A nanobody interface with a bacterial toxin

The target is a bacterial toxin, or possibly one domain of it, and the binder is a nanobody.

Target sequence: MIANLLEVNQIKLSIQSKKNEVINFLEKLNAILCDNDFNADTDIILIRKKKKKEEEPFSTPYTLLDLDYDVSDVINRLKELTLEEYAETLIDKDDLNPPLLFVFGKELKEKQIYVKVKVKGNRRKHVLCVSFHYAKEKMSFPYA

Starting binder sequence: EVQLVESGGGLVQAGGSLRLSCVASGIIYFDGIMAWYRQPPGNERDWVATIVRDITLYADSVKGRFTVSRDNAKNTLYLQMNSLEPEDTATYYCWDEYYDIWGQGTLVTVSS

The site spans a helix bearing E21, N24 and K28, hydrophobic strand residues such as I91 and L100, and loops carrying K18, L96 to P99, and K125. Numbering is sequential along each chain and follows no antibody scheme. Every structure, gain, loss and neutral effect described here is computed rather than measured.

At the start, binder residues D31, R53, E97 and D100 form salt bridges with target K18, E21, K28 and K125, respectively. Binder Y98 lies along the helix, while I33, Y37, W47, T50, L57 and W95 meet the target between I91 and L100. All mutations are in the binder, and each round builds on the running best, initially the starting design.

1. The D31E variant is predicted to engage the target about as strongly as the running best. The longer acid in CDR1 keeps the salt bridge to target K18, although binder L57 loses touch with target L96. The flexible lysine can apparently accommodate either length. D31 stays.

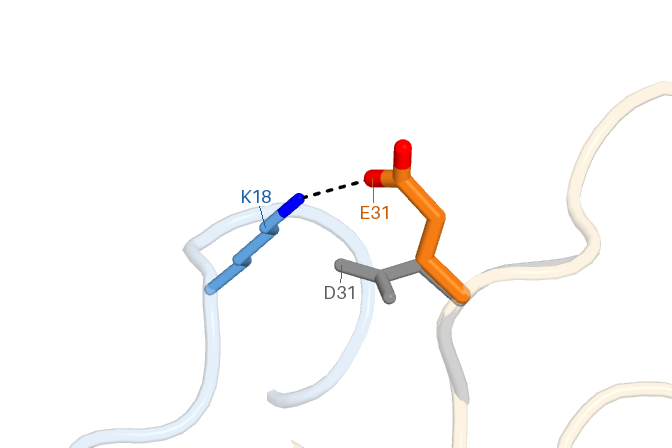
D31E beside target K18, with the old side chain gray, the new one orange and target residues blue. Each close-up shows one of several predicted models, with close polar atoms joined by dashes; some don't hold up in repeat predictions, and the text doesn't count them.

2. E97T is likely to be highly detrimental to binding. This CDR3 position keeps its backbone hydrogen bond to target K28, but neutral threonine cannot form the salt bridge. The L57 contact with target L96 also disappears, as it did harmlessly in round 1, so the missing charge is the more plausible cause.

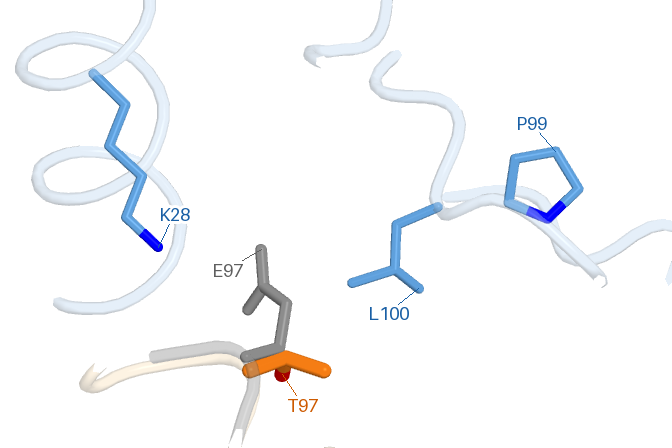
E97T with target K28, P99 and L100.

3. Per the model, binding after Y29L moves upward. The CDR1 tyrosine only grazes target N20, and leucine makes no persistent contact, but neighbouring binder F30 now packs against target E21. The benefit may be indirect, with a smaller side chain letting the loop settle against the helix. Y29L enters the running best.

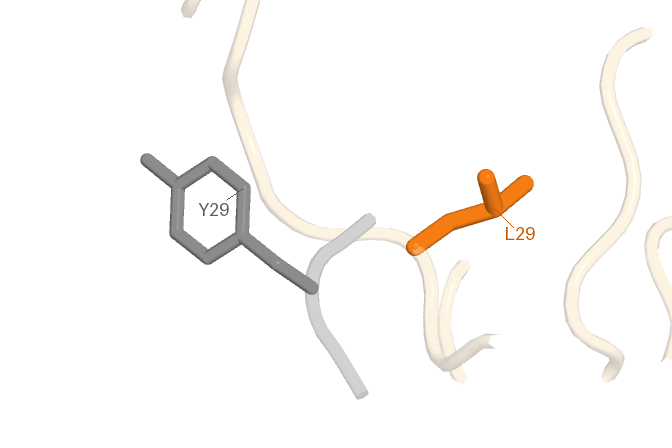
Y29L, with the old binder laid onto the new pose and no target residue close enough to draw.

4. Our calculations indicate that E97Q disfavors complex formation. Glutamine retains the backbone hydrogen bond to target K28 and adds packing on P99, but gives up the salt bridge. Because it has nearly the shape of glutamate, the comparison again points to charge.

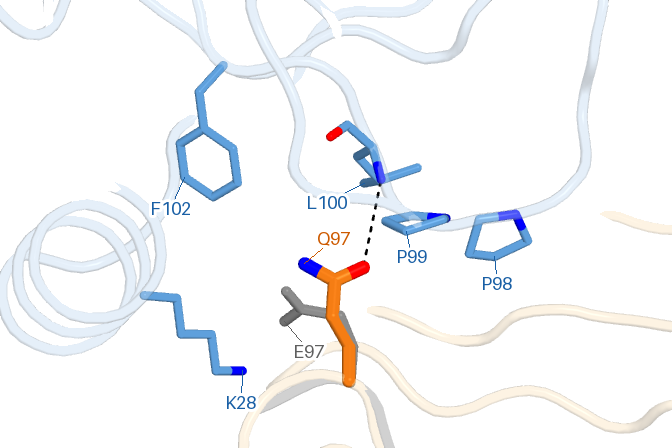
E97Q with target K28, P98, P99, L100 and F102.

5. The R53K+L57G form is expected to grip the target far less tightly. In CDR2, arginine had bridged to target E21 and hydrogen bonded to the Q16 backbone, whereas lysine only brushes I15. Glycine removes the leucine's packing on target I91. The pose shifts, and new contacts from binder T50 and I55 do not compensate. Neither mutation can be blamed individually.

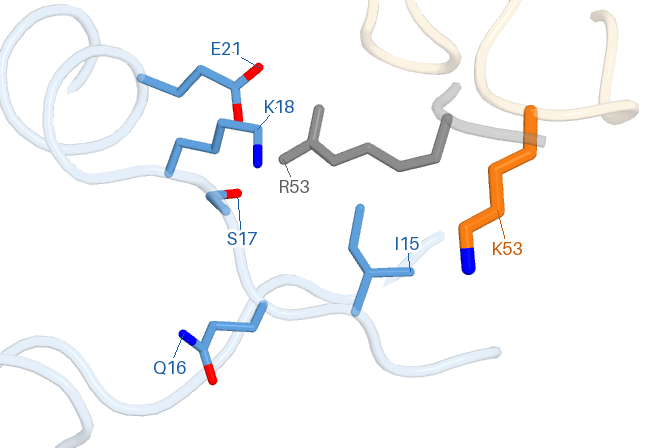
R53K with target I15, Q16, S17, K18 and E21.

6. The E97Y variant is modelled as engaging the target less strongly than the running best. The backbone hydrogen bond to target K28 survives without the salt bridge. The pose also shifts, taking binder F30 off target E21 and binder W47 and W95 off P98. A bulky, neutral ring seems poorly suited here.

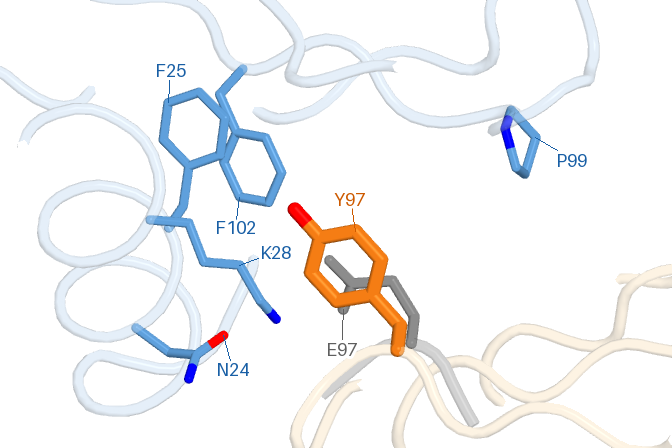
E97Y with target N24, F25, K28, P99 and F102.

7. E97D is likely to be beneficial for binding. Aspartate keeps the backbone hydrogen bond to target K28, yet it too loses the salt bridge, so that bridge cannot be essential. Unlike the neutral replacements, it leaves a negative charge near the lysine, which may suffice. The contacts do not explain why it surpasses glutamate. D97 is carried forward.

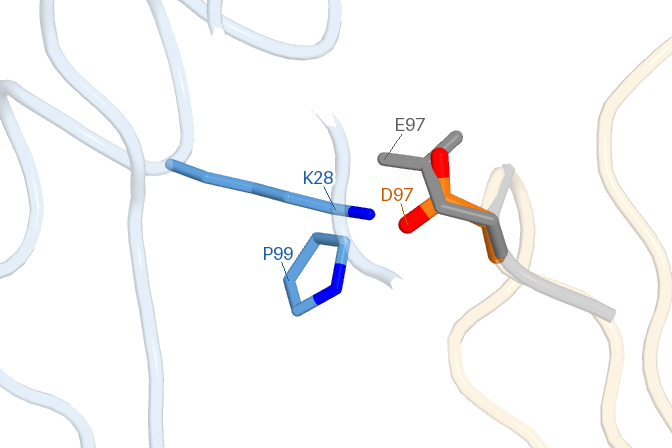
E97D with target K28 and P99.

8. Per the model, I33L+T50L moves binding upward. Leucine at CDR1 position 33 keeps the packing on target L100 and adds P99. In CDR2, where threonine scarcely reached target P98, leucine packs on I91 and P99. Binder L57 gains target L13 and W95 gains P99, while W47 leaves N97 and P98, and Y37 moves its hydrogen bond from N97 to the L96 backbone. Fuller coverage of this hydrophobic patch probably accounts for the gain, though the credit cannot be divided. Both mutations join the running best.

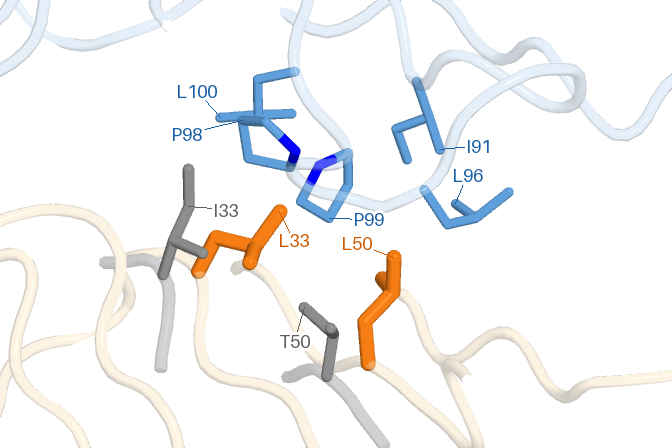
I33L+T50L with target I91, L96, P98, P99 and L100.

9. Our calculations indicate that L57I disfavors complex formation. Both isomers pack on target L13 and I91, so the contacts offer no explanation. Branching closer to the backbone may simply fit less well.

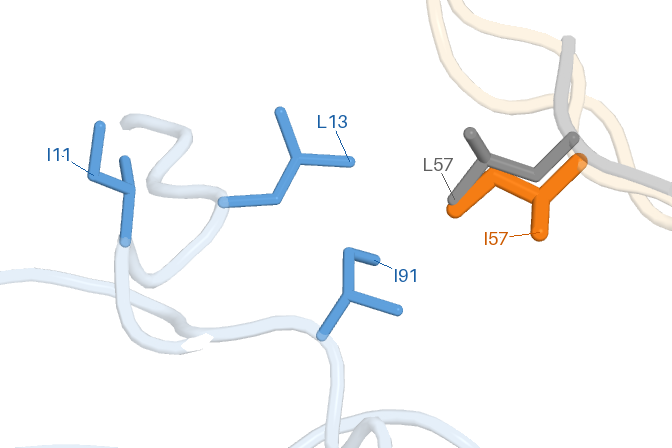
L57I with target I11, L13 and I91.

10. The D31T+D100Q form is predicted to grip the target much less tightly. The salt bridges to target K18 and K125 both vanish: threonine merely skims K18 and E21, and the CDR3 glutamine rests on K28. Binder D97 loses its hydrogen bond to K28, and F30 and W95 lose packing. Removing acids that face lysines is a plausible cause, but their separate costs are unknown.

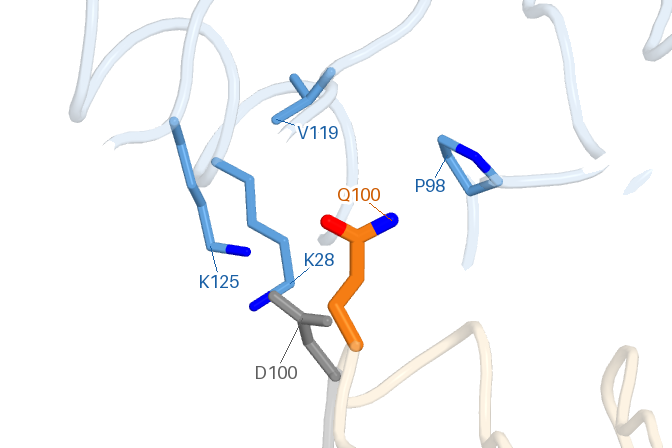
D100Q with target K28, P98, V119 and K125.

11. The W95F variant is expected to engage the target about as strongly as the running best. The CDR3 tryptophan packs on target P98 and P99, which phenylalanine touches only lightly. Close packing from this position thus appears dispensable, at least while a ring remains. W95 is retained.

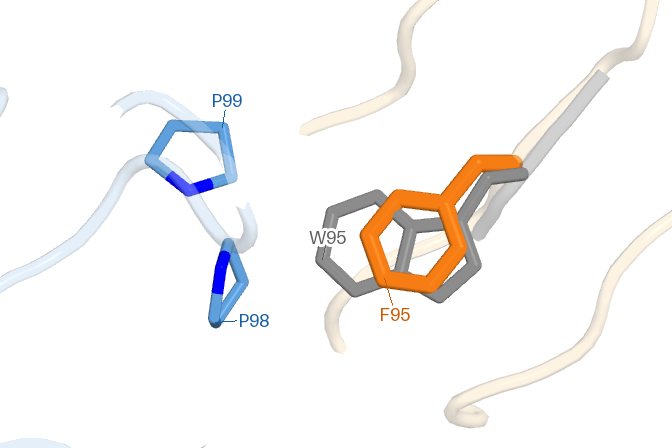
W95F with target P98 and P99.

12. D31P is likely to be severely detrimental to binding. The salt bridge to target K18 is lost, along with the packing of binder R53 on K18 and F30 on E21. Since glutamate was tolerated, the acid probably matters, although proline may also distort CDR1.

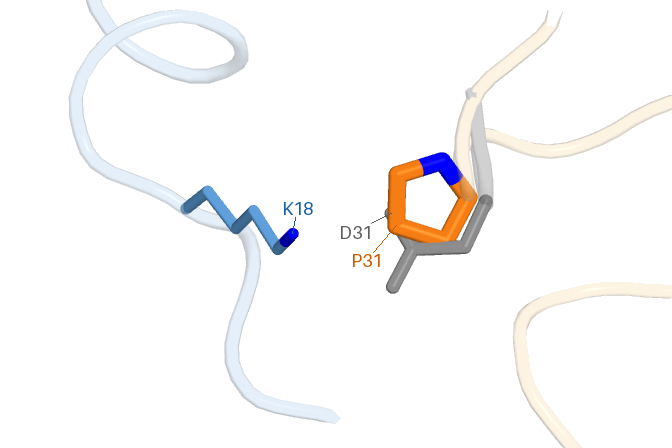
D31P beside target K18.

13. Per the model, binding after R53Y moves sharply downward. Arginine bonds to the target Q16 backbone, packs on K18 and pairs with E21. Tyrosine, in a different pose, packs on I15, S17 and E21 and hydrogen bonds to S17. These new contacts apparently cannot replace a charged group that links the target's loop and helix.

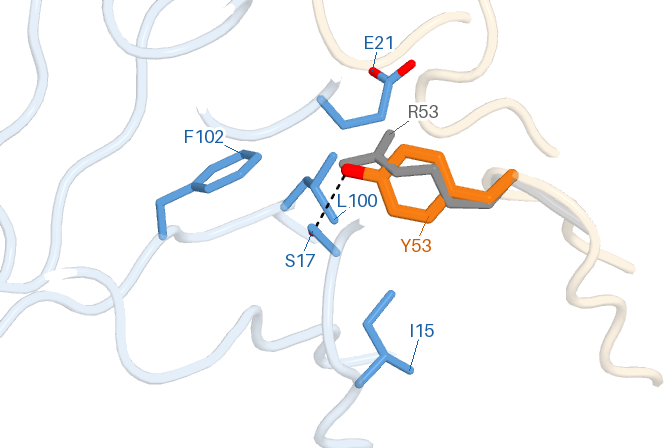
R53Y, with the old binder laid onto the new pose, beside target I15, S17, E21, L100 and F102.

14. Our calculations indicate that L57S disfavors complex formation. Small, polar serine abandons target L13 and I91, and binder Y98 loses its backbone hydrogen bond to K28. With round 9, this suggests that the position needs both hydrophobic bulk and a suitable shape.

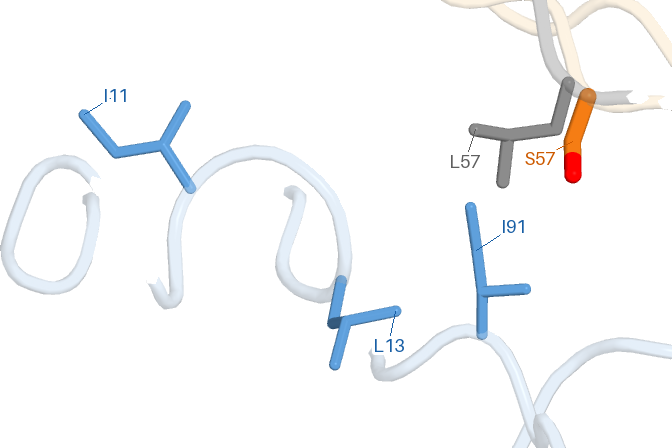
L57S with target I11, L13 and I91.

15. The Y98F form is predicted to grip the target about as tightly as the running best. Phenylalanine preserves the packing on target E21 and N24 and the backbone hydrogen bonds to N24 and K28, and also touches N20. The hydroxyl seems to contribute little. Y98 stays.

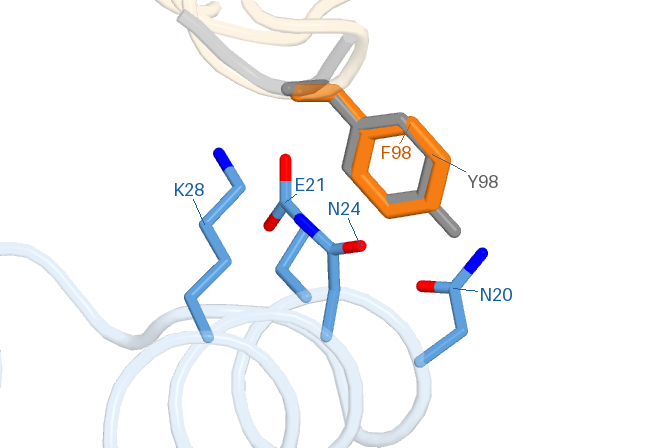
Y98F with target N20, E21, N24 and K28.

16. The D31E+R53K variant is modelled as engaging the target far less strongly. The pose shifts, glutamate no longer holds target K18, and binder F30 leaves E21. Lysine keeps the bond to the Q16 backbone but loses K18 and E21. D31E alone was neutral in an earlier background, so suspicion falls on R53K or on the combination. Positive charge may not be enough without arginine's reach and broad hydrogen-bonding group.

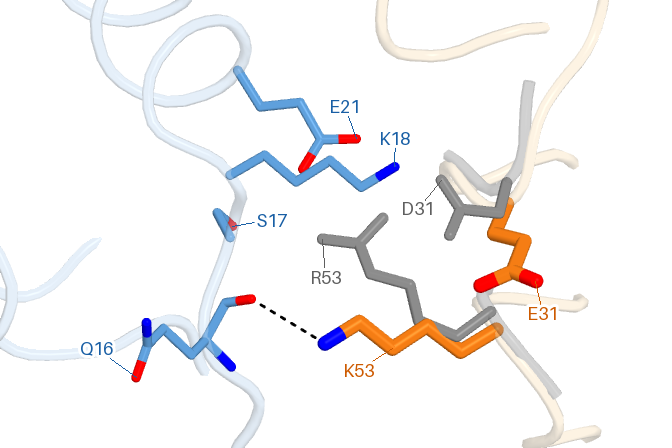
D31E+R53K with target Q16, S17, K18 and E21.

17. D97H is likely to be very detrimental to binding. Aspartate bonds to target K28 through the backbone, but the histidine variant cannot be placed reliably, so its contacts are unknown. The result agrees with a preference for an acid here.

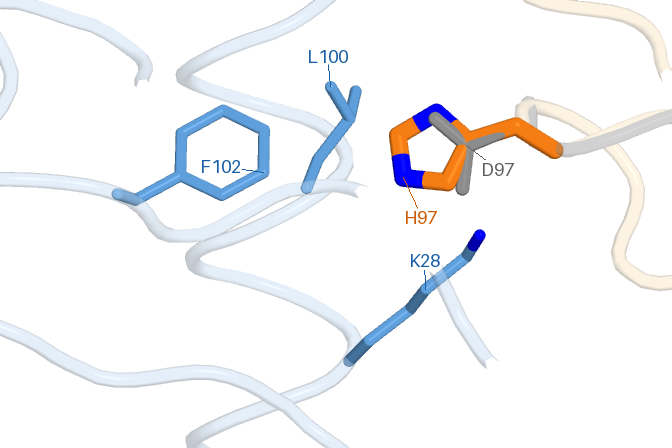
D97H, with the variant laid onto the earlier design's pose, beside target K28, L100 and F102.

18. Per the model, G32R moves binding steeply downward. The CDR1 glycine lies just within reach of target E21, yet arginine forms no lasting contact despite its complementary charge. Binder F30 comes off E21 and R53 off K18, suggesting that the loop needs glycine's small size or flexibility.

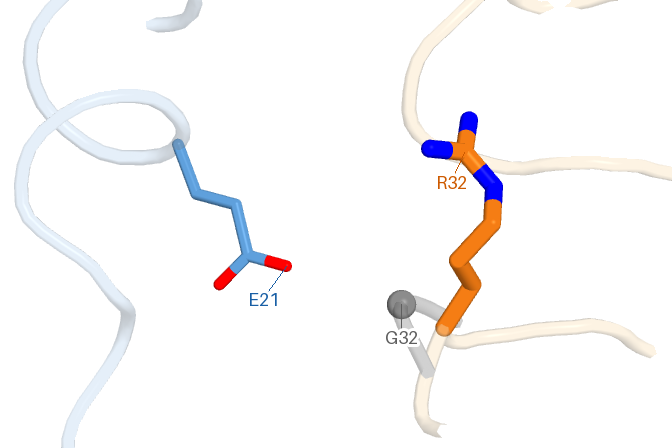
G32R beside target E21.

The best design overall is the one reached in round 8, carrying Y29L+I33L+T50L+E97D. It is predicted to bind far better than the starting design, and its interface is modelled with confidence.

Final binder sequence: EVQLVESGGGLVQAGGSLRLSCVASGIILFDGLMAWYRQPPGNERDWVALIVRDITLYADSVKGRFTVSRDNAKNTLYLQMNSLEPEDTATYYCWDDYYDIWGQGTLVTVSS

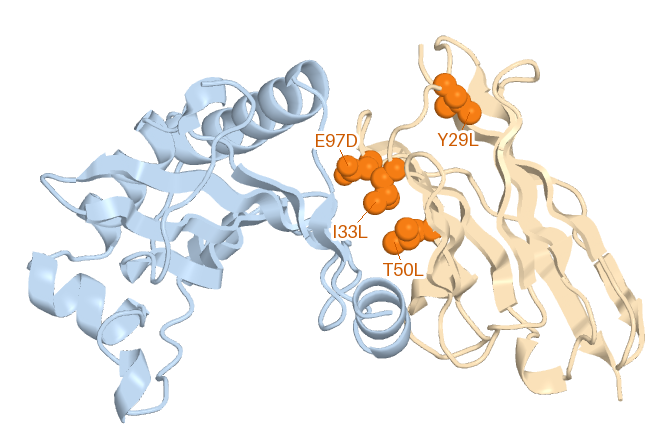
The whole final complex, with the target pale blue, the binder pale orange and side chains that differ from the start as orange spheres.

Against this target, the predictions favor a hydrophobic patch flanked by complementary charges. Leucines at binder positions 33 and 50, tested only together, cover target I91, P99 and L100, and leucine at 57 covers L13 and I91. Framework Y37 and W47 adjoin the L96 loop but were not varied. The preferred charged residues are an acid at 31 facing target K18, arginine at 53 facing Q16 and E21, and aspartate at 97 near K28. D100 pairs with target K125, though its value was never isolated. Positions 95 and 98 accept phenylalanine, and CDR1 does better with leucine than tyrosine at 29. The predictions argue against removing the acid at 31 or 97, replacing R53, putting isoleucine or a small residue at 57, and introducing a large side chain such as arginine at G32.